Nanobody design against a Prochlorococcus acyltransferase

A lone aspartate stood out in the binding site, the only acidic residue in a patch of loops made largely of small, aliphatic and uncharged polar residues. The target was UDP-3-O-(3-hydroxymyristoyl) glucosamine N-acyltransferase from Prochlorococcus marinus, possibly just one domain of it, and the binder was a nanobody. Every structure and binding effect described here was computed, not measured.

Target sequence: MPQKGGVKIMSFVEIGTNCCIDRPAVGFTFIDEGTKLDNLIQIGHGVKIGKNCVFAAQVGIAGGANIGDGVIFAGQVGVNNRVKVGNNVIASSKCGIHCDIEDGKVISGFPAMENKSWLRSSSIFKKLPELAKKLRQLDKQ

Starting nanobody: QVQLQESGGGLVQPGGSLRLSCAASGSLSDIPAQGWYRQPPGKQREWVATINLGDDINYADSVKGRFAISRDNAKNTVYLQMNDLKPEDTAVYYCNALTTYDISWGQGTQVTVSS

Co-folded model of the target and the binder:
Amino acid sequence: MPQKGGVKIMSFVEIGTNCCIDRPAVGFTFIDEGTKLDNLIQIGHGVKIGKNCVFAAQVGIAGGANIGDGVIFAGQVGVNNRVKVGNNVIASSKCGIHCDIEDGKVISGFPAMENKSWLRSSSIFKKLPELAKKLRQLDKQ
Amino acid sequence: QVQLQESGGGLVQPGGSLRLSCAASGSLSDIPAQGWYRQPPGKQREWVATINLGDDINYADSVKGRFAISRDNAKNTVYLQMNDLKPEDTAVYYCNALTTYDISWGQGTQVTVSS
């Protein structure tokens, strides 16, 4: 009965070209019935993907993530390791999912903006924890 | 790209019915999934129903048995038949389509269920 890990792909799954599905050291990487993967998708070791999902090209799912049923990921969506994505979540292209997402959510996380605005925003981005601390101190005055 | 236009919304009494339409135009090849979502007043947009290429259909628990999604490929239109409408179904209803890399959304149609 013990196995060195494997991959289980259920009925009616479609997998595009150049997809990679990693087996874990123990247990299974699992893709449930009816899920459809486009091309160039990475499925990390021990990932669980529910039924009737649709992933567009170049989606990447890090190891141990758990994806519910009916999930729709647009192109180049990424999911961090061990994250739980609820049922029927829809994520727009290039969304970076770093925390658990509740069922039924519509999420985004990578809008383009004018280049000079981006450069200004990115220079401040590193200071957000410091700024947040200062703002909390002002709210207490 | 794909452009989506919803229609068929309106005011209806509890227990009534409406049929929403989502007409698609533009670059229509390779639409692997389409669906209906809704945004109730003061709440976030939530999933209602989805239909994919294999005609696999899924519904939110709150509408299962009352709503029916269908597709007419000749007209490039997806429908949402809404029966036994309740006040909690009041929302702006949006259709969407997953295209090559992106999700296209319609502008929405208002459904109001009120006495």
């Amino acid at each position: 009965m013990p196995q060195k890990g494997g991959v289980k792909i259920m009925s009616f799954v479609e997998i595009g070209t150049n997809c990679c599905i990693d087996r874990p050291a123990v247990g299974f990487t699992f893709i449930d019935e009816g899920t459809k993967l486009d091309n160039l998708i990475q499925i990390g070791h021990g990932v669980k993907i529910g039924k009737n999902c649709v992933f567009a090209a170049q989606v990447g799912i890090a190891g141990g993530a758990n994806i519910g049923d009916g999930v729709i990921f647009a192109g180049q969506v990424g999911v961090n390791n061990r994250v739980k994505v609820g049922n029927n979540v829809i994520a727009s292209s290039k969304c970076g999912i770093h925390c658990d997402i509740e069922d039924g959510k519509v999420i985004s996380g990578f809008p383009a903006m004018e280049n000079k605005s981006w450069l200004r925003s990115s220079s401040i981005f590193k200071k957000l924890p410091e700024l947040a601390k200062k703002l909390r101190q002002l709210d207490k005055q | 790209q794909v452009q989506l236009q919803e229609s068929g919304g309106g005011l209806v009494q509890p227990g009534g019915s409406l049929r929403l339409s989502c007409a698609a135009s533009g670059s229509l090849s390779d639409i692997p999934a389409q669906g209906w979502y809704r945004q109730p007043p003061g709440k976030q947009r939530e999933w209602v129903a989805t239909i994919n290429l294999g005609d696999d259909i899924n519904y939110a628990d709150s509408v299962k048995g009352r709503f029916a999604i269908s597709r007419d490929n000749a007209k490039n239109t997806v429908y949402l038949q809404m029966n036994d409408l309740k006040p909690e179904d009041t929302a702006v209803y949006y259709c969407n389509a997953l295209t090559t890399y992106d999700i296209s959304w319609g502008q929405g149609t208002q459904v109001t269920v009120s006495s």

Numbering runs sequentially along each chain, without an antibody scheme. The aspartate was target D38. At the start, the nanobody's CDR3 laid L98 against target V54, I72 and A74, and I103 against A74 and I90. Its Y101 touched target A57, Q58, G75 and Q76, hydrogen bonding to Q58 and, backbone to backbone, to G75. Binder P32 in CDR1 met target V54, and D56 in CDR2 met target N52. From the framework, Y37, R45 and W105 gathered around target V106, W47 rested on N88, and Q44 hydrogen bonded to K105. All swaps below were in the binder, each round starting from the best design so far.

Round 1 made the swap L98->V in CDR3, and predicted affinity decreased. Leucine had reached target V54, I72 and A74, whereas the valine variant could not be placed reliably. Valine is a carbon shorter and branches near the backbone, so it probably covered this nonpolar patch less well.

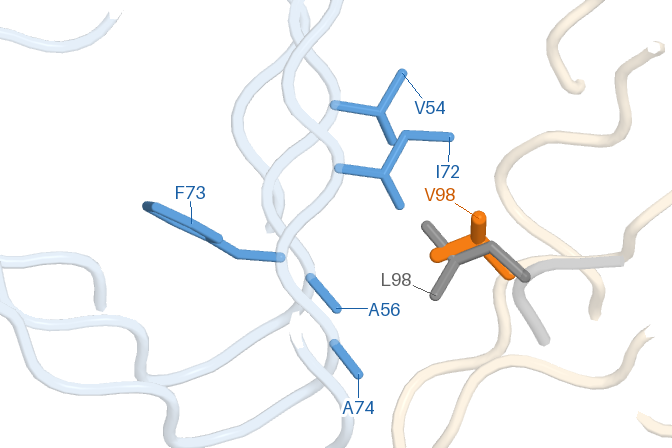
L98->V beside target V54, I72 and A74, with the old side chain gray, the new one orange and target residues blue. In every panel, a dashed line is a polar contact in that particular model; the text follows the consensus of the predictions, so the two can differ.

Round 2 combined G54->L in CDR2 with L98->F and Y101->R in CDR3. The variant ranked worse. Binder G54 had only grazed target K36, but L98 and Y101 had made much of the starting interface. No dependable binding mode emerged, and the loss could not be assigned to one swap.

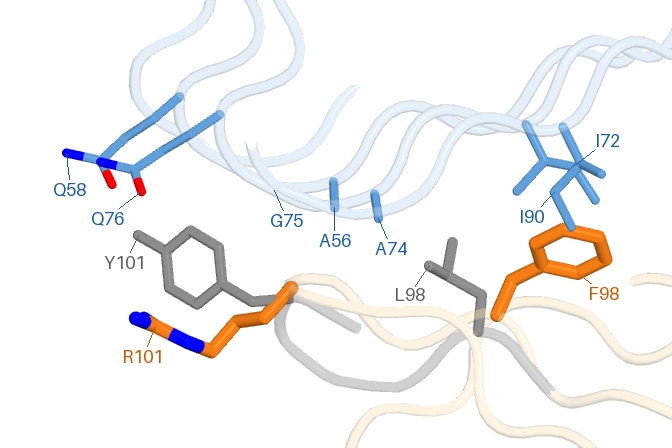
L98->F and Y101->R, laid onto the earlier pose, near target Q58, I72, A74 and G75.

In round 3, G54->S and D56->V in CDR2 came with T100->R in CDR3, and the modelled interaction got stronger. Threonine had scarcely reached target A56, while the long, positive arginine formed a salt bridge with target D38. Binder S54 still only brushed K36, and V56 lay against target N52 as the aspartate had. The salt bridge was the likeliest source of the gain, though this round did not isolate it. All three swaps were kept.

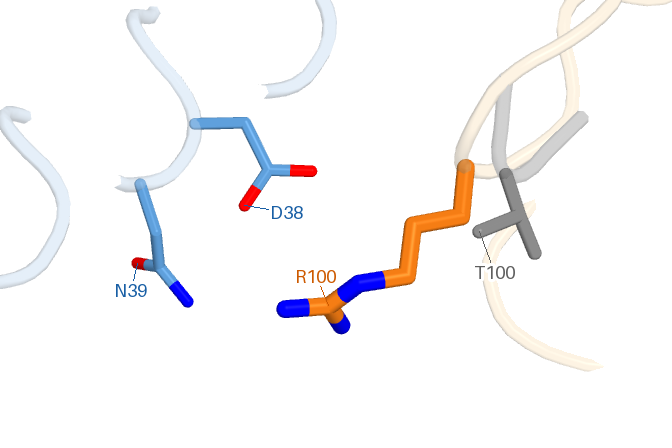
T100->R with target D38 and N39.

Round 4 paired L28->V in CDR1 with N52->L in CDR2. Predicted affinity was higher again. Position 28 had no lasting target contact with either side chain. At binder position 52, asparagine had skimmed target K36, whereas leucine settled against target N52 and V54, and binder P32 eased away from V54. Nonpolar cover of that valine from CDR2 plausibly helped, although the swaps were not tested apart. Both were carried forward.

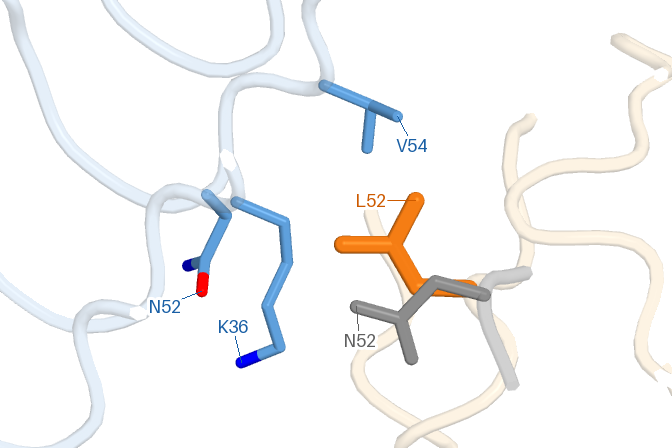
Binder N52->L among target K36, N52 and V54.

Round 5 tried D30->S and P32->L in CDR1 with R100->Y, giving what was expected to be a much weaker binder. The model found no convincing placement. Binder D30 and P32 had been making little or no contact, but tyrosine could not supply arginine's charge to target D38, which may account for part of the drop.

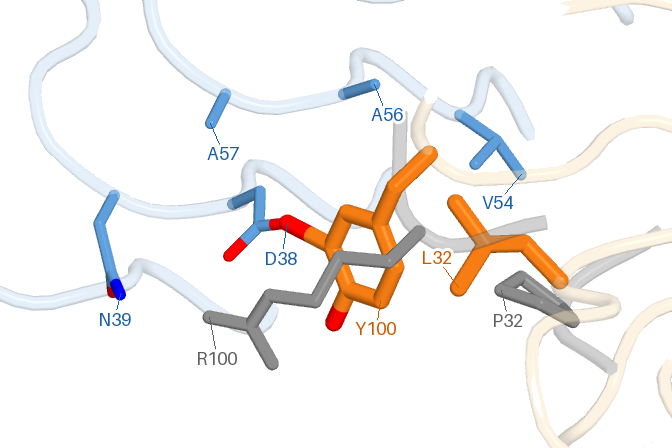
R100->Y and P32->L near target D38, N39 and V54.

Round 6 brought P32->L and A33->G in CDR1 and D102->E in CDR3. Predicted affinity fell sharply. Binder L32 reached target V54 and I72, G33 gave up most of alanine's contact with I72, and E102 merely grazed S92. The nanobody shifted, gaining backbone hydrogen bonds to target G75 and S93 and a contact between binder L52 and I72. However, L98 left target V54 and A74, and Y37 left I90. The new contacts apparently did not make up for the displaced ones.

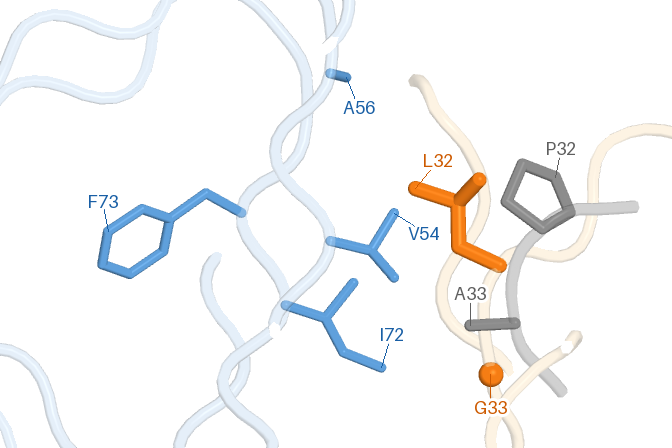
P32->L and A33->G beside target V54 and I72.

With A33->V, L98->F and R100->V in round 7, the design ranked far worse. The swaps enlarged the side chains facing target I72 and removed the charge opposite D38. Crowding and the missing salt bridge were both possible causes, but the predicted complex was too uncertain to separate them.

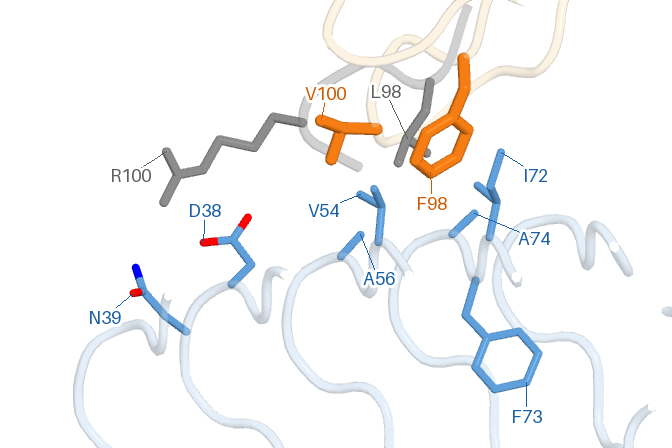
L98->F and R100->V with target D38, V54, I72 and A74.

Round 8 returned to L98->V alone, now on the best design so far, and the modelled interaction got much weaker. Valine kept target I72 but lost V54 and A74. Elsewhere, binder W47 and V56 lost contacts with target G104 and N52, while Q44 gained E114 and R100 gained a backbone hydrogen bond to A57. This single swap suggested that leucine's reach was needed to span the patch and seat the rest of the binder.

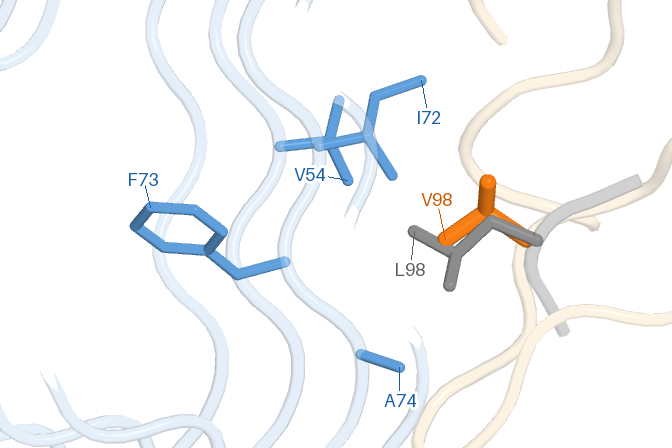
L98->V facing target V54, I72 and A74.

Round 9 tested A33->P with Y101->D. Predicted affinity was far lower. Binder A33 had rested on target I72, and Y101 on A57 with its backbone bonded to G75, but the variant had no trustworthy pose. Proline may have distorted CDR1, or aspartate may have been a poor neighbour for a nonpolar alanine.

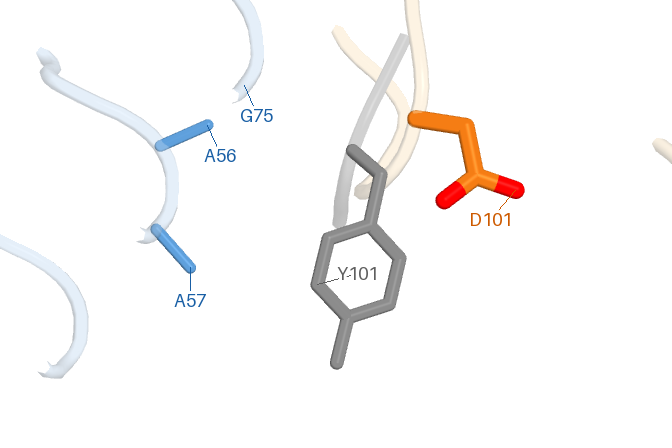
Y101->D near target A56, A57 and G75.

The single CDR3 swap I103->Y in round 10 ranked far worse. Tyrosine kept isoleucine's contacts with target A74 and I90, added A91 and S92, and hydrogen bonded to the S92 backbone. Binder D102 also engaged target S93. These contacts did not explain the result, and showed that a larger footprint need not rank better.

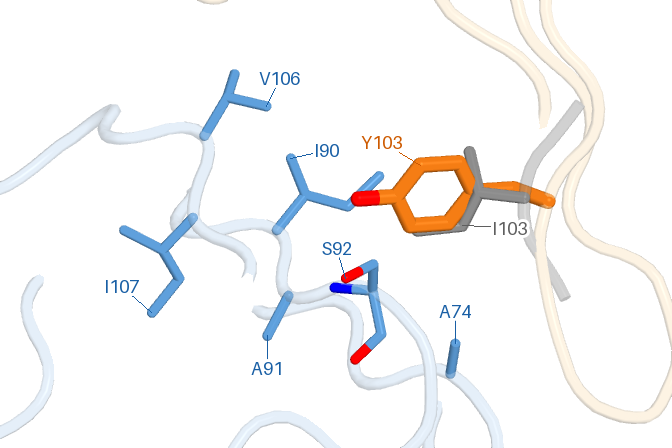
I103->Y among target A74, I90, A91 and S92.

Round 11 put P32->L, L98->V and D102->E together, and predicted affinity decreased steeply. Binder L32 leaned on target V54, V98 held I72 and I90 in place of V54 and A74, and E102 had no stable partner. The nanobody moved. Despite new contacts, including a hydrogen bond from binder N58 to target N88, Y37 lost I90, I103 lost A74, and Y101 lost its bond to G75. Since L98->V had been harmful alone, it probably contributed here.

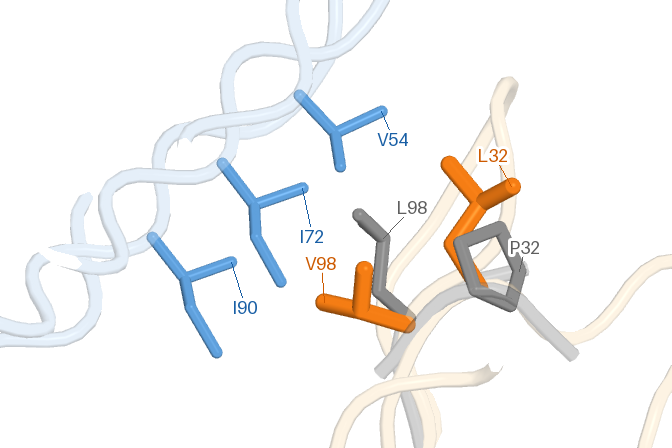
L98->V and P32->L with target V54, I72 and I90, the old binder laid onto the new pose.

Round 12 introduced L52->Y, L98->N and I103->E. The result was expected to be a far weaker binder, and its position on the target was unresolved. Three aliphatic side chains that had covered target V54, I72, A74 and I90 became bulkier, polar or charged. Burying an amide or a carboxylate there without partners would probably be costly.

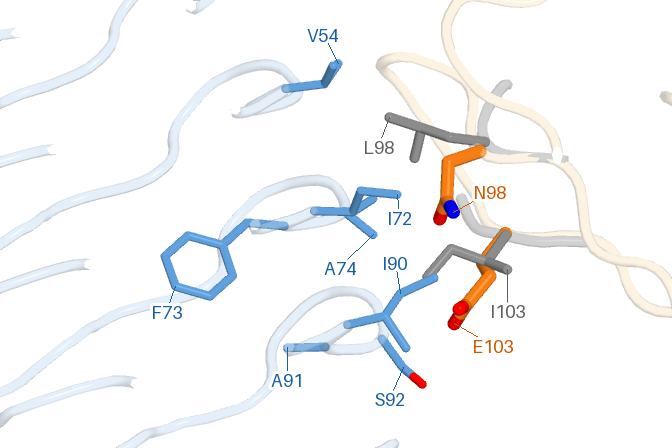
L98->N and I103->E, laid onto the earlier pose, near target V54, I72, A74 and I90.

For Y101->T with D102->M in round 13, predicted affinity was lower. Threonine preserved the backbone bond to target G75 and added one to S93, but lost the tyrosine's contact with A57. Methionine, like aspartate, only skirted target A74 and S93, and binder W47 lost G104. The aromatic side chain may have offered packing that backbone bonds could not replace.

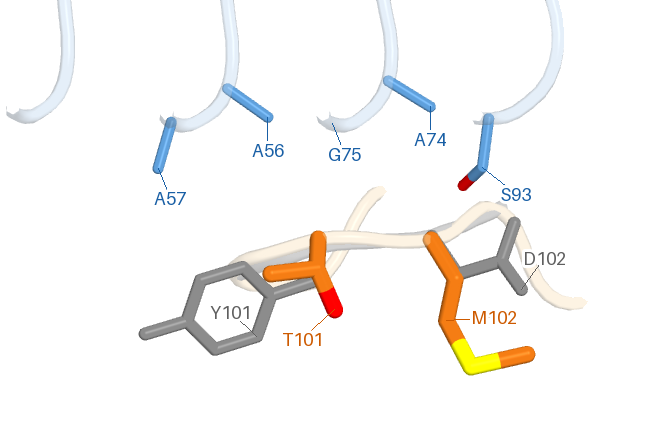
Y101->T and D102->M beside target A57, A74, G75 and S93.

Round 14 changed only R100->N, and the modelled interaction weakened greatly. The short, neutral asparagine lost the salt bridge to target D38 and just brushed A56, much as the original threonine had. This isolated the value of arginine and supported the reading of round 3.

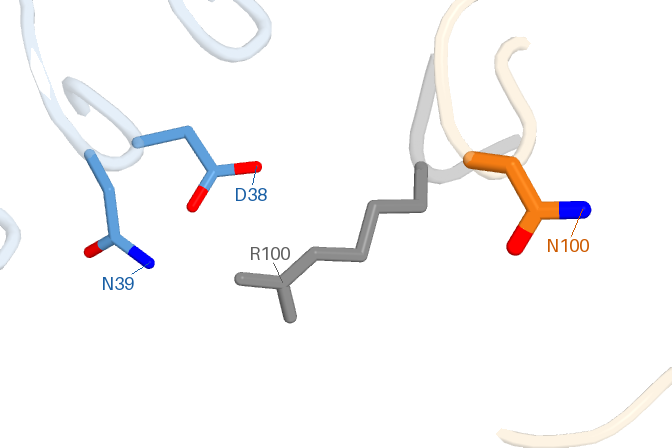
R100->N with target D38 and N39.

In round 15, P32->Y, R100->D and Y101->V ranked far worse, with no credible docked arrangement. Aspartate put a negative charge where arginine had paired with target D38, so repulsion was a reasonable suspect. The loss of the ring beside target A57 and the added bulk in CDR1 could also have mattered.

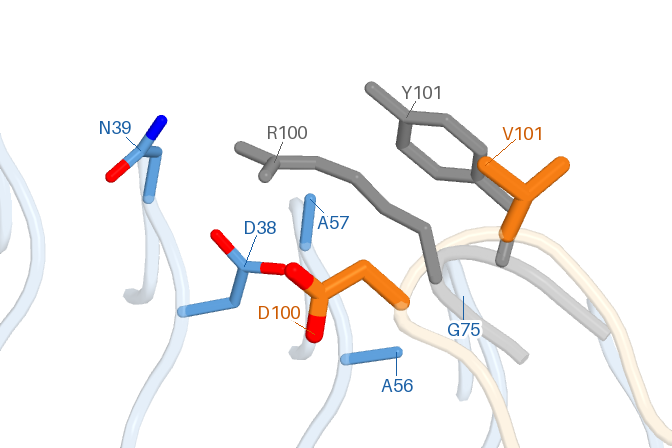
Y101->V and R100->D, laid onto the earlier pose, near target D38, A57 and G75.

Round 16 made A33->L, D102->I and I103->N, and predicted affinity dropped a long way. The model could not settle on a complex. Leucine may have been too large against target I72, and asparagine too polar for A74 and I90. Binder D102 had been only lightly engaged, and no individual effect could be separated.

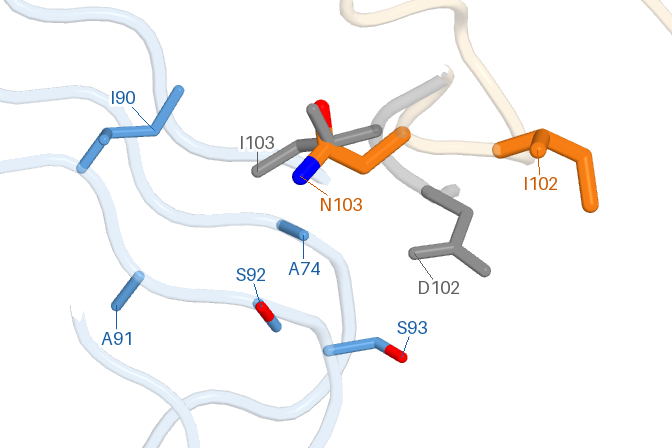
I103->N and D102->I, laid onto the earlier pose, near target A74, I90 and S93.

Round 17 swapped N58->M in CDR2. Predicted affinity increased. Asparagine had made no consistent contact, whereas methionine lay against target N52 and G70. Its long, flexible, nonpolar side chain probably suited the open surface over a glycine, extending the interface without disturbing CDR3. The swap was kept.

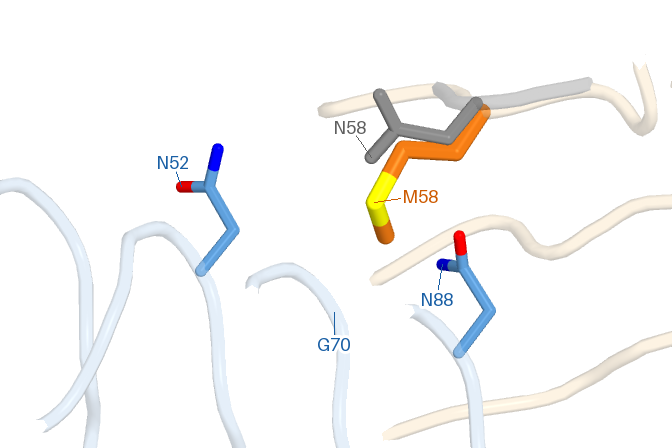
Binder N58->M with target N52, G70 and N88.

That design was the best overall, carrying L28->V, N52->L, G54->S, D56->V, N58->M and T100->R. It ranked far better than the start, and its interface was predicted with confidence.

Final nanobody: QVQLQESGGGLVQPGGSLRLSCAASGSVSDIPAQGWYRQPPGKQREWVATILLSDVIMYADSVKGRFAISRDNAKNTVYLQMNDLKPEDTAVYYCNALTRYDISWGQGTQVTVSS

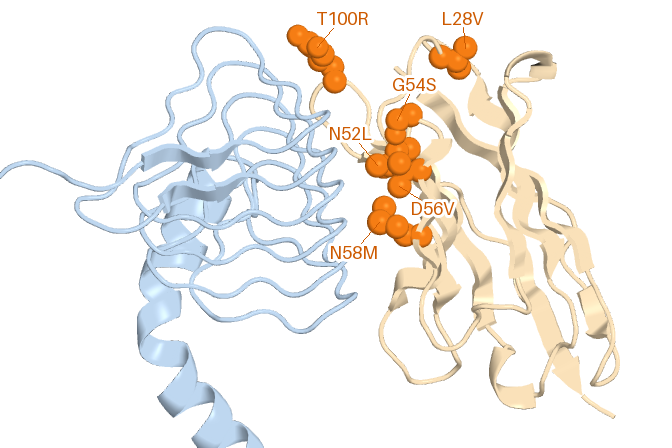
The final complex, with the target pale blue, the binder pale orange and side chains that differ from the start as orange spheres.

For this target, the predictions favored aliphatic cover of the nonpolar patch, with a positive charge reaching D38. Single swaps supported binder L98 across target V54, I72 and A74, I103 on A74 and I90, R100 opposite D38, and M58 over N52 and G70. Evidence from combined swaps favored binder L52 on target V54 and Y101 on A57, its backbone bonded to G75. Framework Y37, R45, W47 and W105, never varied, held target N88, I90, G104 and V106, and binder D102 hydrogen bonded to S93 in the final model.

The predictions argued against shortening binder L98, enlarging I103 to tyrosine or removing the charge at position 100. Polar replacements over the nonpolar patch and changes at binder P32 or A33 also fared poorly, though only in combinations. Extra contacts were favored when they added to the existing interface, as with M58, but were no guarantee of higher predicted affinity.